# Nanobody replacements against a Spirochaetales cupin

The target is a cupin from Spirochaetales, possibly one domain of the full protein.

Target sequence: MQEKVIDSEMHGFRDVFFSKGWRVAYADYNPLGNDIAAIHKIEKHLETEEVFYLLKGSVCLVTAGQGEAIGPLICHYLKEGTLYVVDKGEWHVGVFHPGSAVLIVENEAESLSNSYELCSKDRESLKKIFI

Starting nanobody, numbered sequentially along the chain: QVQLVETGGGLVQAGGSLRLSCAASGNTSKIKSMGWYRQAPGKQRELVAAITTSGRTAYADSVQGRFTISRDNAKNAVYLQMNSLTPEDTAVYFCNAKESRNRETGGPIDYWGQGTQVTVSS

The two are predicted to dock like this:
């Protein structure tokens, strides 16, 4: 049995445990990276899914379809007790409220990804759906 | 910091070929993938092709079978061979490099070149 302690003074995304085929990561609120004011891009993983599970607080998992270009931005506020699976090729970005955290499970290997830098119009749309 | 320099753009007739090159310099040890994006006037920038340091590739549907991405890990360089070009391929082509996930954002750190113009005349 292994114990993996989450450093309470470290904020943002970090890997916690790697195994063959999968890894576990922890992400909590970081005002420089995942606050609504800090969101500059959206991404999709071209080869694999990504699992999100709410641990505390409030997090919006934003999706934008599976097309080559982003589609309409949709905010999915994570509910306690629900697993959220971002599909292979699905545009997404997590937007965190202060005090929030999620557990993430995904493939252990670095995936090819596609990134889209959000323009002013997209950022305004995001702010309208984020509460 | 990573700097990306593109070369090889230009004017070519439909049906022709071009080869783009991009060299990465600076602190390149954390780069996990490189690729090419393109942006035509009035359109979103879109992924054209990407390749990991292990050689796995992905292509946009619109270029599949016509374009080939390759890399030289020793030079930290990526190449895009573009065959059977059409006027719809006219765009500014941007080199991209990605590092491992950023602690702050949870996403990859992206580096971008300044772009090289590709113009395909009919």
């Amino acid at each position: 049995m292994q114990e993996k302690v989450i450093d309470s003074e470290m904020h943002g995304f970090r890997d916690v445990f790697f195994s063959k085929g999968w890894r576990v990561a922890y992400a909590d609120y970081n005002p420089l990276g995942n606050d609504i004011a800090a969101i500059h891009k959206i991404e999709k993983h071209l080869e694999t899914e990504e699992v999100f599970y709410l641990l505390k607080g409030s997090v919006c998992l934003v999706t934008a379809g599976q097309g080559e270009a982003i589609g309409p931005l949709i905010c999915h506020y994570l509910k306690e007790g629900t697993l959220y699976v971002v599909d292979k090729g699905e545009w997404h970005v997590g937007v965190f409220h202060p005090g929030s955290a999620v557990l993430i499970v995904e493939n252990e290997a670095e995936s090819l990804s596609n990134s889209y830098e959000l323009c002013s119009k997209d950022r305004e749309s995001l702010k309208k759906i984020f509460i | 910091q990573v700097q990306l320099v593109e070369t090889g753009g230009g004017l070519v007739q439909a049906g022709g070929s071009l080869r783009l090159s991009c060299a990465a310099s600076g602190n390149t040890s954390k780069i996990k993938s490189m690729g090419w994006y393109r942006q035509a006037p009035g359109k979103q920038r879109e992924l054209v092709a990407a390749i990991t340091t292990s050689g796995r590739t992905a292509y946009a549907d619109s270029v599949q079978g016509r374009f080939t991405i390759s890399r030289d890990n020793a030079k930290n360089a990526v190449y895009l061979q573009m065959n059977s070009l059409t006027p719809e391929d006219t765009a500014v082509y941007f080199c991209n490099a990605k590092e491992s996930r950023n602690r702050e954002t949870g996403g990859p750190i992206d580096y971008w070149g300044q772009g090289t113009q590709v113009t395909v005349s009919s």

All structures and binding changes here come from computer predictions, and none is a laboratory measurement.

## Arginine 101 to threonine, aspartate 110 to tyrosine

This CDR3 mutant is predicted to destabilize the complex greatly. In the starting nanobody, Arg101 lies against target Phe13, hydrogen bonds to His45 and forms salt bridges with Glu50 and Glu106. The binder's Asp110 pairs with target Lys41. Both replacements remove a charge, which may explain why the mutant has no reliable placement. The starting design remains the parent sequence.

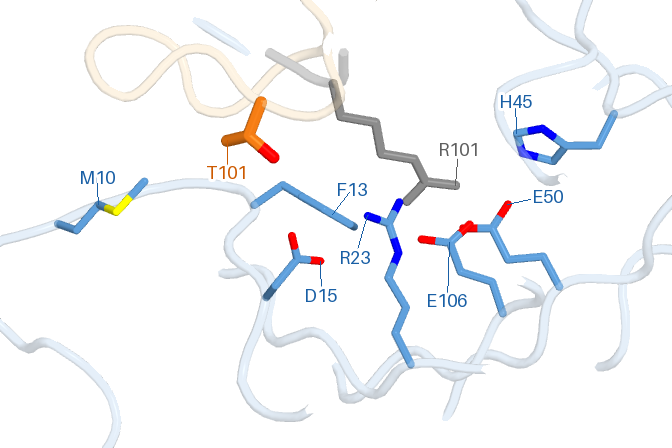
Arginine 101 to threonine near target Phe13, His45, Glu50 and Glu106, with the old side chain gray, the new one orange and target residues blue. The close-ups each come from a single predicted structure, whose polar contacts are dashed; some don't hold up in repeat predictions, and the text doesn't count them.

## Arginine 56 to tryptophan, tyrosine 59 to arginine, proline 108 to asparagine

Together these replacements are expected to help, and the mutant becomes the parent sequence. In CDR2, Trp56 gives up arginine's salt bridge to target Glu47 but rests against Glu47, Glu108 and Ala109, hydrogen bonding to Glu108. Its broad ring plausibly suits this loop surface. Arg59 only grazes target Leu46. In CDR3, Asn108 trades proline's backbone bond to target Lys41 for a hydrogen bond to Glu110.

The nanobody also shifts, so that its CDR1 residues Lys32 and Ser33 bond to target Glu110 and Ser111, while its Tyr37 and Lys98 lose hydrogen bonds. No single replacement can take the credit.

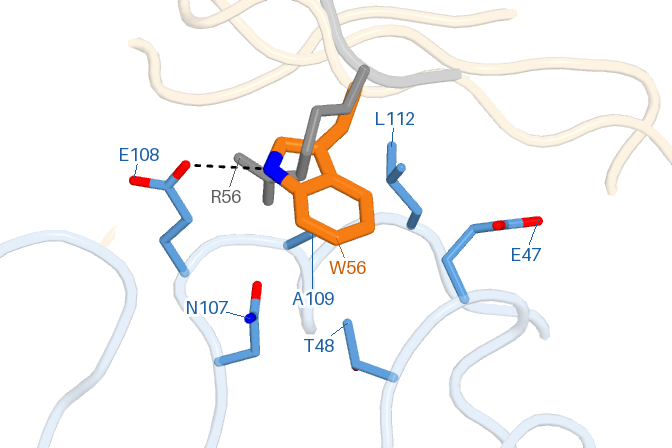
Arginine 56 to tryptophan near target Glu47, Glu108 and Ala109, with the old binder laid onto the new pose.

## Alanine 58 to leucine, lysine 98 to threonine

The mutant ranks far worse and is dropped. In the parent sequence, Ala58 of CDR2 nestles among target Leu46, Glu47 and Leu112, and Lys98 of CDR3 touches target Ser111. Leucine may be too bulky or threonine too short, but the modelled complex is too uncertain to say.

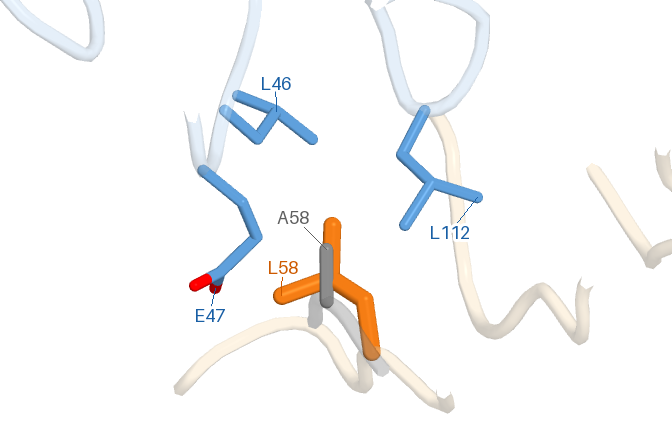
Alanine 58 to leucine beside target Leu46, Glu47 and Leu112.

## Alanine 58 to phenylalanine, arginine 101 to leucine, arginine 103 to leucine

These replacements are expected to hurt badly and are not kept. No dependable binding position emerges. In the current parent sequence, Arg101 has no steady partner and Arg103 only brushes the target, so their contacts explain little. Crowding at position 58 is plausible, as is a cost from losing two positive charges near an acidic surface.

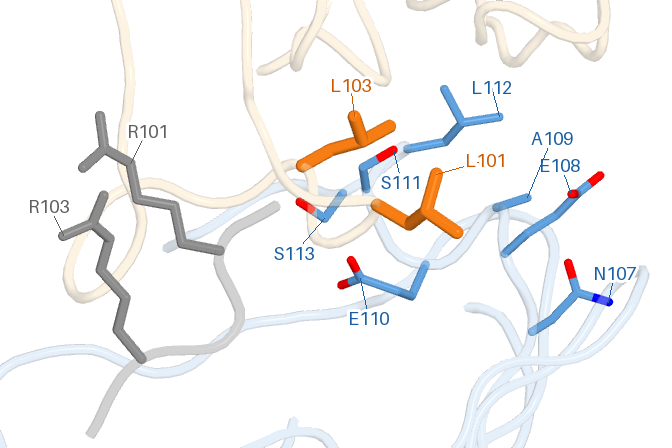
Arginines 101 and 103 to leucine, with the mutant laid onto the earlier pose and target Asn107 through Ser113 drawn.

## Glutamate 104 to methionine, asparagine 108 to serine

Strong destabilization is predicted for this CDR3 pair, so the parent sequence stays. Met104 reaches target Asn30 and Leu32, where glutamate had no steady contact. Ser108 bonds through its backbone to target Glu43, but asparagine's bond to Glu110 disappears, as does one between framework Leu47 and target Asn114. These losses may outweigh the added contact.

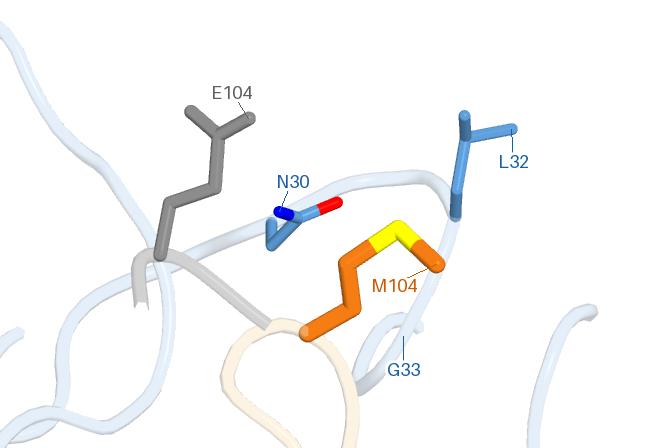
Glutamate 104 to methionine near target Asn30, Leu32 and Gly33, with the old binder laid onto the new pose.

## Serine 33 to proline, glycine 107 to asparagine

This mutant ranks much worse and is set aside, with no trustworthy placement on the target. The binder's Ser33 hydrogen bonds to target Ser111, while its Gly107 has no steady contact. Proline lacks both a hydroxyl and a backbone NH, so it could break that bond or distort CDR1.

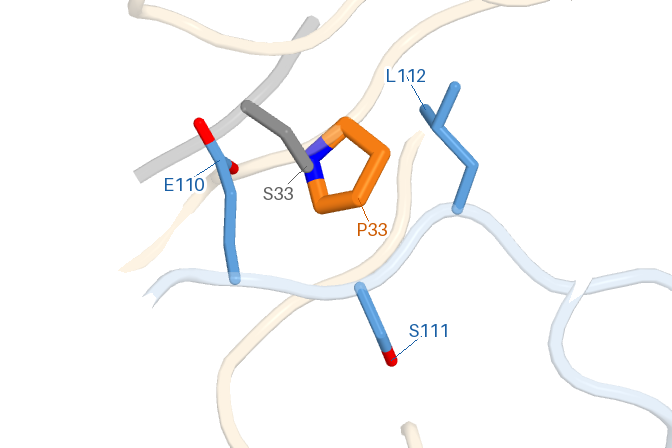
Serine 33 to proline near target Glu110, Ser111 and Leu112.

## Tryptophan 56 to arginine, alanine 58 to valine, serine 100 to glutamate

The combination is expected to hurt and is not carried forward. Arg56 regains its salt bridge to target Glu47 but loses the ring's contacts with Glu108 and Ala109. Val58 touches target Leu46 and Leu112 but no longer Glu47, and Glu100 in CDR3 finds no partner. The nanobody shifts, restoring Tyr37's original bonds at the expense of those from Lys32 and Ser33, which suggests the CDR1 bonds belong to the more favorable arrangement.

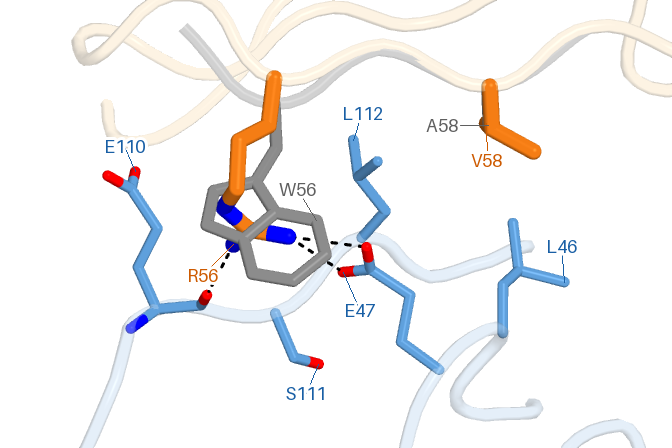
Tryptophan 56 to arginine and alanine 58 to valine near target Leu46, Glu47 and Leu112, with the old binder laid onto the new pose.

## Asparagine 102 to serine, aspartate 110 to glutamate

These CDR3 replacements are predicted to stabilize the complex and enter the parent sequence. Their own contacts hardly explain it: neither old residue has a steady partner, Ser102 just skims target Phe13, and the binder's Glu110 makes no lasting contact. The effect may be indirect, through loop shape. Arg101 now hydrogen bonds to target His45, Lys32 bonds to the backbone of target Glu108, and Trp56 reaches target Asn107.

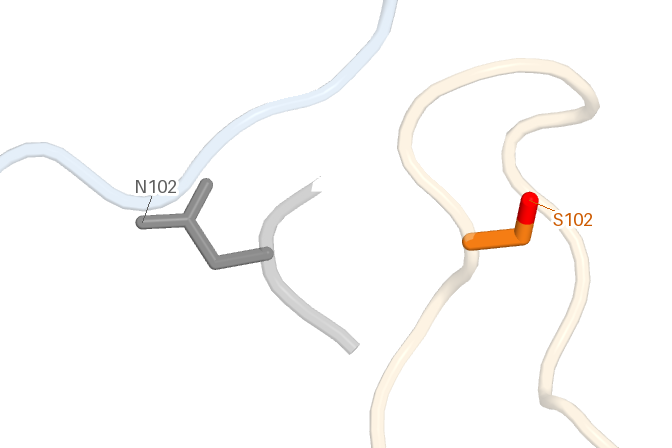
Asparagine 102 to serine, with the old binder laid onto the new pose and no target residue close enough to draw.

## Threonine 57 to serine, arginine 103 to tyrosine, glutamate 104 to arginine

The mutant ranks worse, leaving the parent sequence in place. Position 57 in CDR2 is marginal with either residue. Tyr103 keeps the backbone pairing with target Phe13 and the contact with Met10, but loses arginine's hold on His11 and Gly12. Arg104 lacks glutamate's backbone bond to target Asn30. A looser CDR3 tip is a possible cause.

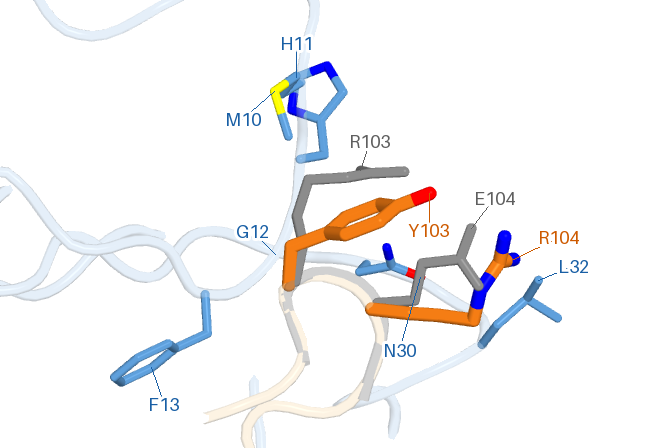
Arginine 103 to tyrosine and glutamate 104 to arginine near target Met10 through Phe13, Asn30 and Leu32.

## Threonine 52 to leucine, serine 100 to glutamate

Predicted binding is essentially unchanged, and neither replacement is kept. Leu52 in CDR2 adds target Glu108 to threonine's contacts with Ala109 and Leu112. Glu100 forms a salt bridge with target Arg23, though it also nears the like-charged target Glu110. Meanwhile, the binder's Ser54 and Trp56 lose their hydrogen bonds to target Glu108, so gains and losses may cancel.

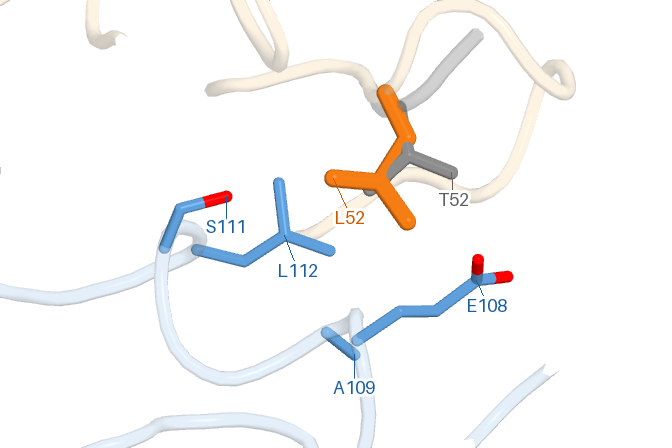
Threonine 52 to leucine beside target Glu108, Ala109 and Leu112.

## Lysine 32 to tyrosine, arginine 101 to lysine

This pair is predicted to destabilize the complex and is discarded. Tyr32 replaces a salt bridge to target Glu110 with a hydrogen bond and loses the bond to the Glu108 backbone. Lys101 still pairs with target Glu106 and Glu110 but misses Glu43 and His45. Arginine's branched head can bridge more partners than lysine's single amine, so charge alone may not suffice here.

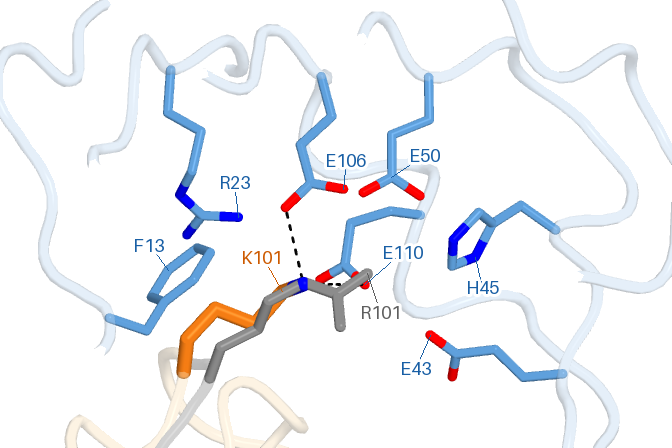
Arginine 101 to lysine among target Phe13, Glu43, His45, Glu106 and Glu110.

## Isoleucine 51 to serine, threonine 57 to leucine

The mutant ranks about level with the parent sequence, which is retained. Both CDR2 positions make only glancing contact before and after, 51 with target Leu112 and 57 with Glu47 and Leu112. Their side chains seem to matter little to the interface.

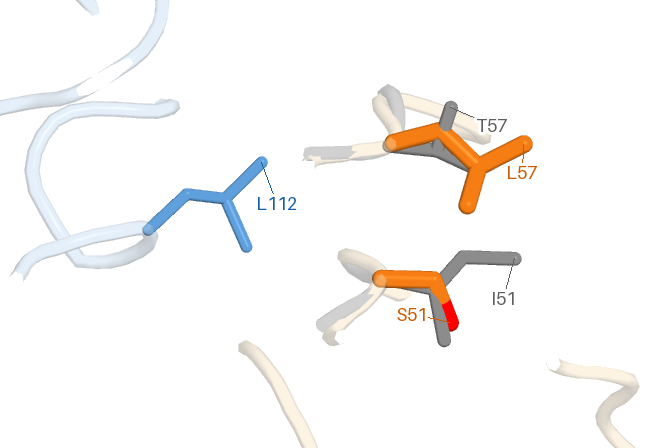
Threonine 57 to leucine and isoleucine 51 to serine near target Leu112.

## Serine 54 to asparagine, arginine 101 to isoleucine

These replacements are expected to hurt severely and go no further. Asn54 preserves serine's hydrogen bond to target Glu108, although neighboring Trp56 loses its own. Ile101 still touches target Phe13 but forfeits the His45 bond and the salt bridges to Glu43, Glu106 and Glu110. Placing a hydrocarbon among these acids is the likelier cause.

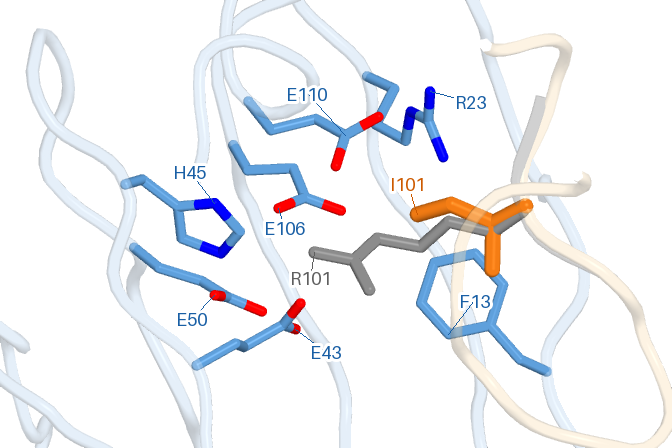
Arginine 101 to isoleucine among target Phe13, Arg23, Glu43, Glu106 and Glu110.

## Alanine 50 to tryptophan, arginine 101 to phenylalanine, arginine 103 to threonine

The mutant ranks far below the parent sequence and is dropped. Its position on the target is unresolved. Phe101 cannot form salt bridges, Thr103 has much less reach than the arginine that spans target Met10 to Phe13, and Trp50 adds bulk in CDR2 where alanine just meets target Leu112. Any of these could contribute.

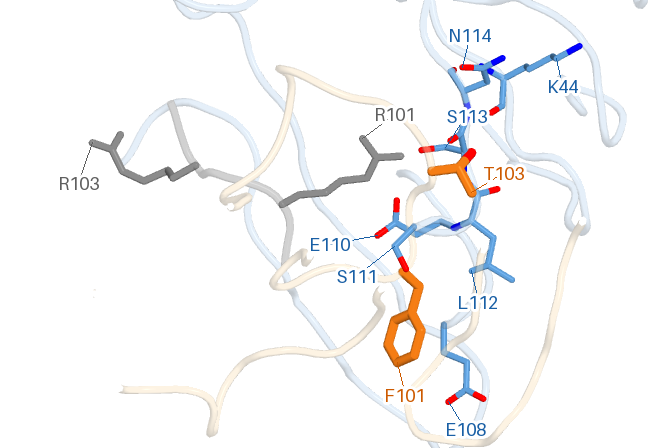
Arginine 101 to phenylalanine and arginine 103 to threonine, with the mutant laid onto the earlier pose and target Lys44, Glu108 and Glu110 through Asn114 drawn.

## Serine 100 to glutamate, glycine 107 to phenylalanine

Both replacements together are expected to help, giving a new parent sequence. Neither CDR3 position had a steady contact before. Glu100 now pairs with target Arg23 and leans on Phe18, despite the nearby negative charges of target Asp15 and Glu110. Phe107 lies against target Lys41 and Glu43, whose long side chains can offer a ring some nonpolar surface. Earlier mutants with Glu100 did not improve, which hints at a role for Phe107, but neither replacement is tested alone.

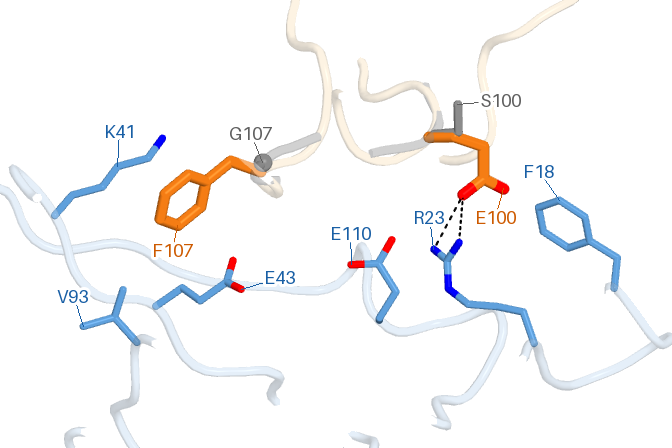
Serine 100 to glutamate and glycine 107 to phenylalanine near target Phe18, Arg23, Lys41 and Glu43.

## Tryptophan 56 to histidine, lysine 98 to isoleucine

The complex is predicted to be greatly destabilized, and the parent sequence stands. His56 touches only target Ala109, losing tryptophan's contacts with Glu47, Asn107 and Glu108. Ile98 meets target Ser111 as lysine does, while Lys32 loses its hold on target Glu108 and Ser111. The smaller ring may cover too little of the loop, though the lost charge at 98 could also matter.

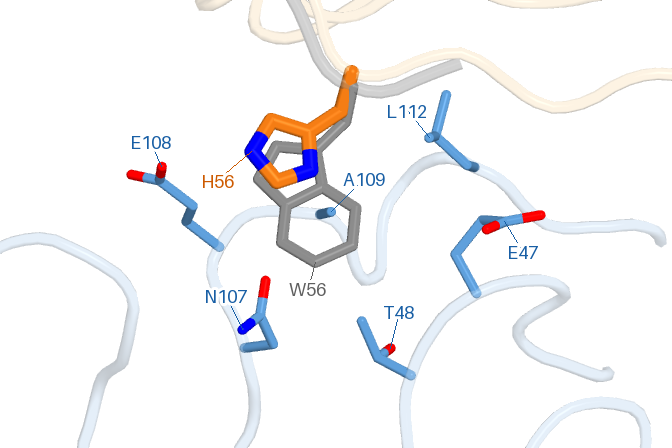
Tryptophan 56 to histidine near target Glu47, Asn107, Glu108 and Ala109.

## Tryptophan 56 to arginine, glutamate 100 to aspartate

This mutant ranks worse and is not kept. Arg56 pairs with target Glu47 but leaves Asn107, Glu108 and Ala109. The shorter Asp100 keeps the salt bridge to target Arg23 but no longer reaches Phe18. As in the earlier return to arginine, Lys32 and Ser33 lose their bonds to the target, suggesting that Trp56 helps hold CDR1 in position.

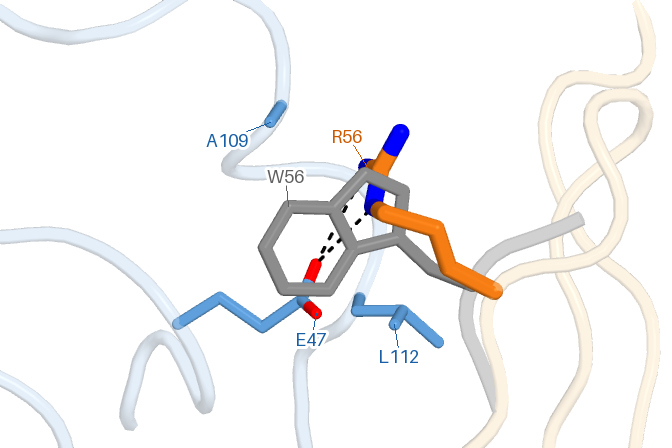
Tryptophan 56 to arginine near target Glu47, Ala109 and Leu112, with the old binder laid onto the new pose.

## The resulting nanobody

The best design is the parent sequence formed by serine 100 to glutamate and glycine 107 to phenylalanine. It also carries Trp56, Arg59, Ser102, Asn108 and Glu110. It ranks far better than the start, and its interface is predicted with confidence.

Final sequence: QVQLVETGGGLVQAGGSLRLSCAASGNTSKIKSMGWYRQAPGKQRELVAAITTSGWTARADSVQGRFTISRDNAKNAVYLQMNSLTPEDTAVYFCNAKEERSRETGFNIEYWGQGTQVTVSS

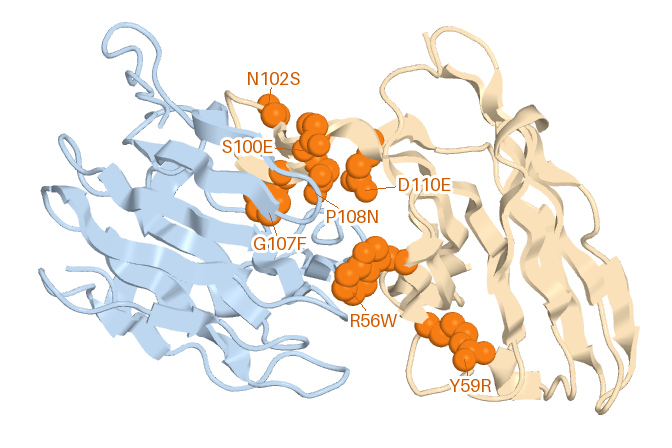
The final complex, with the target pale blue, the binder pale orange and side chains that differ from the start as orange spheres.

## What the predictions favor against this target

Every mutant combines replacements, so preferences at single positions are inferences. The predictions favor a binder that grips the target loop from Glu108 to Leu112, using a large aromatic ring at binder position 56, lysine at 32 and hydrogen-bonding side chains at 33, 54 and 108. Alanine at 58 fits beside target Leu46 and Leu112.

In CDR3, they favor arginine at 101 for the target's cluster of Glu43, Glu50, Glu106 and Glu110, and arginine at 103 along target Met10 to Arg14. Glutamate at 100, facing target Arg23, is favored in combination with phenylalanine at 107, facing target Lys41 and Glu43.

Binder positions 51 and 57 appear tolerant. The changes to avoid are those found only in poorer-ranking mutants, chiefly replacing Arg101 (even with lysine), Arg103, Trp56, Lys32 or Lys98, enlarging Ala58, and putting proline at 33.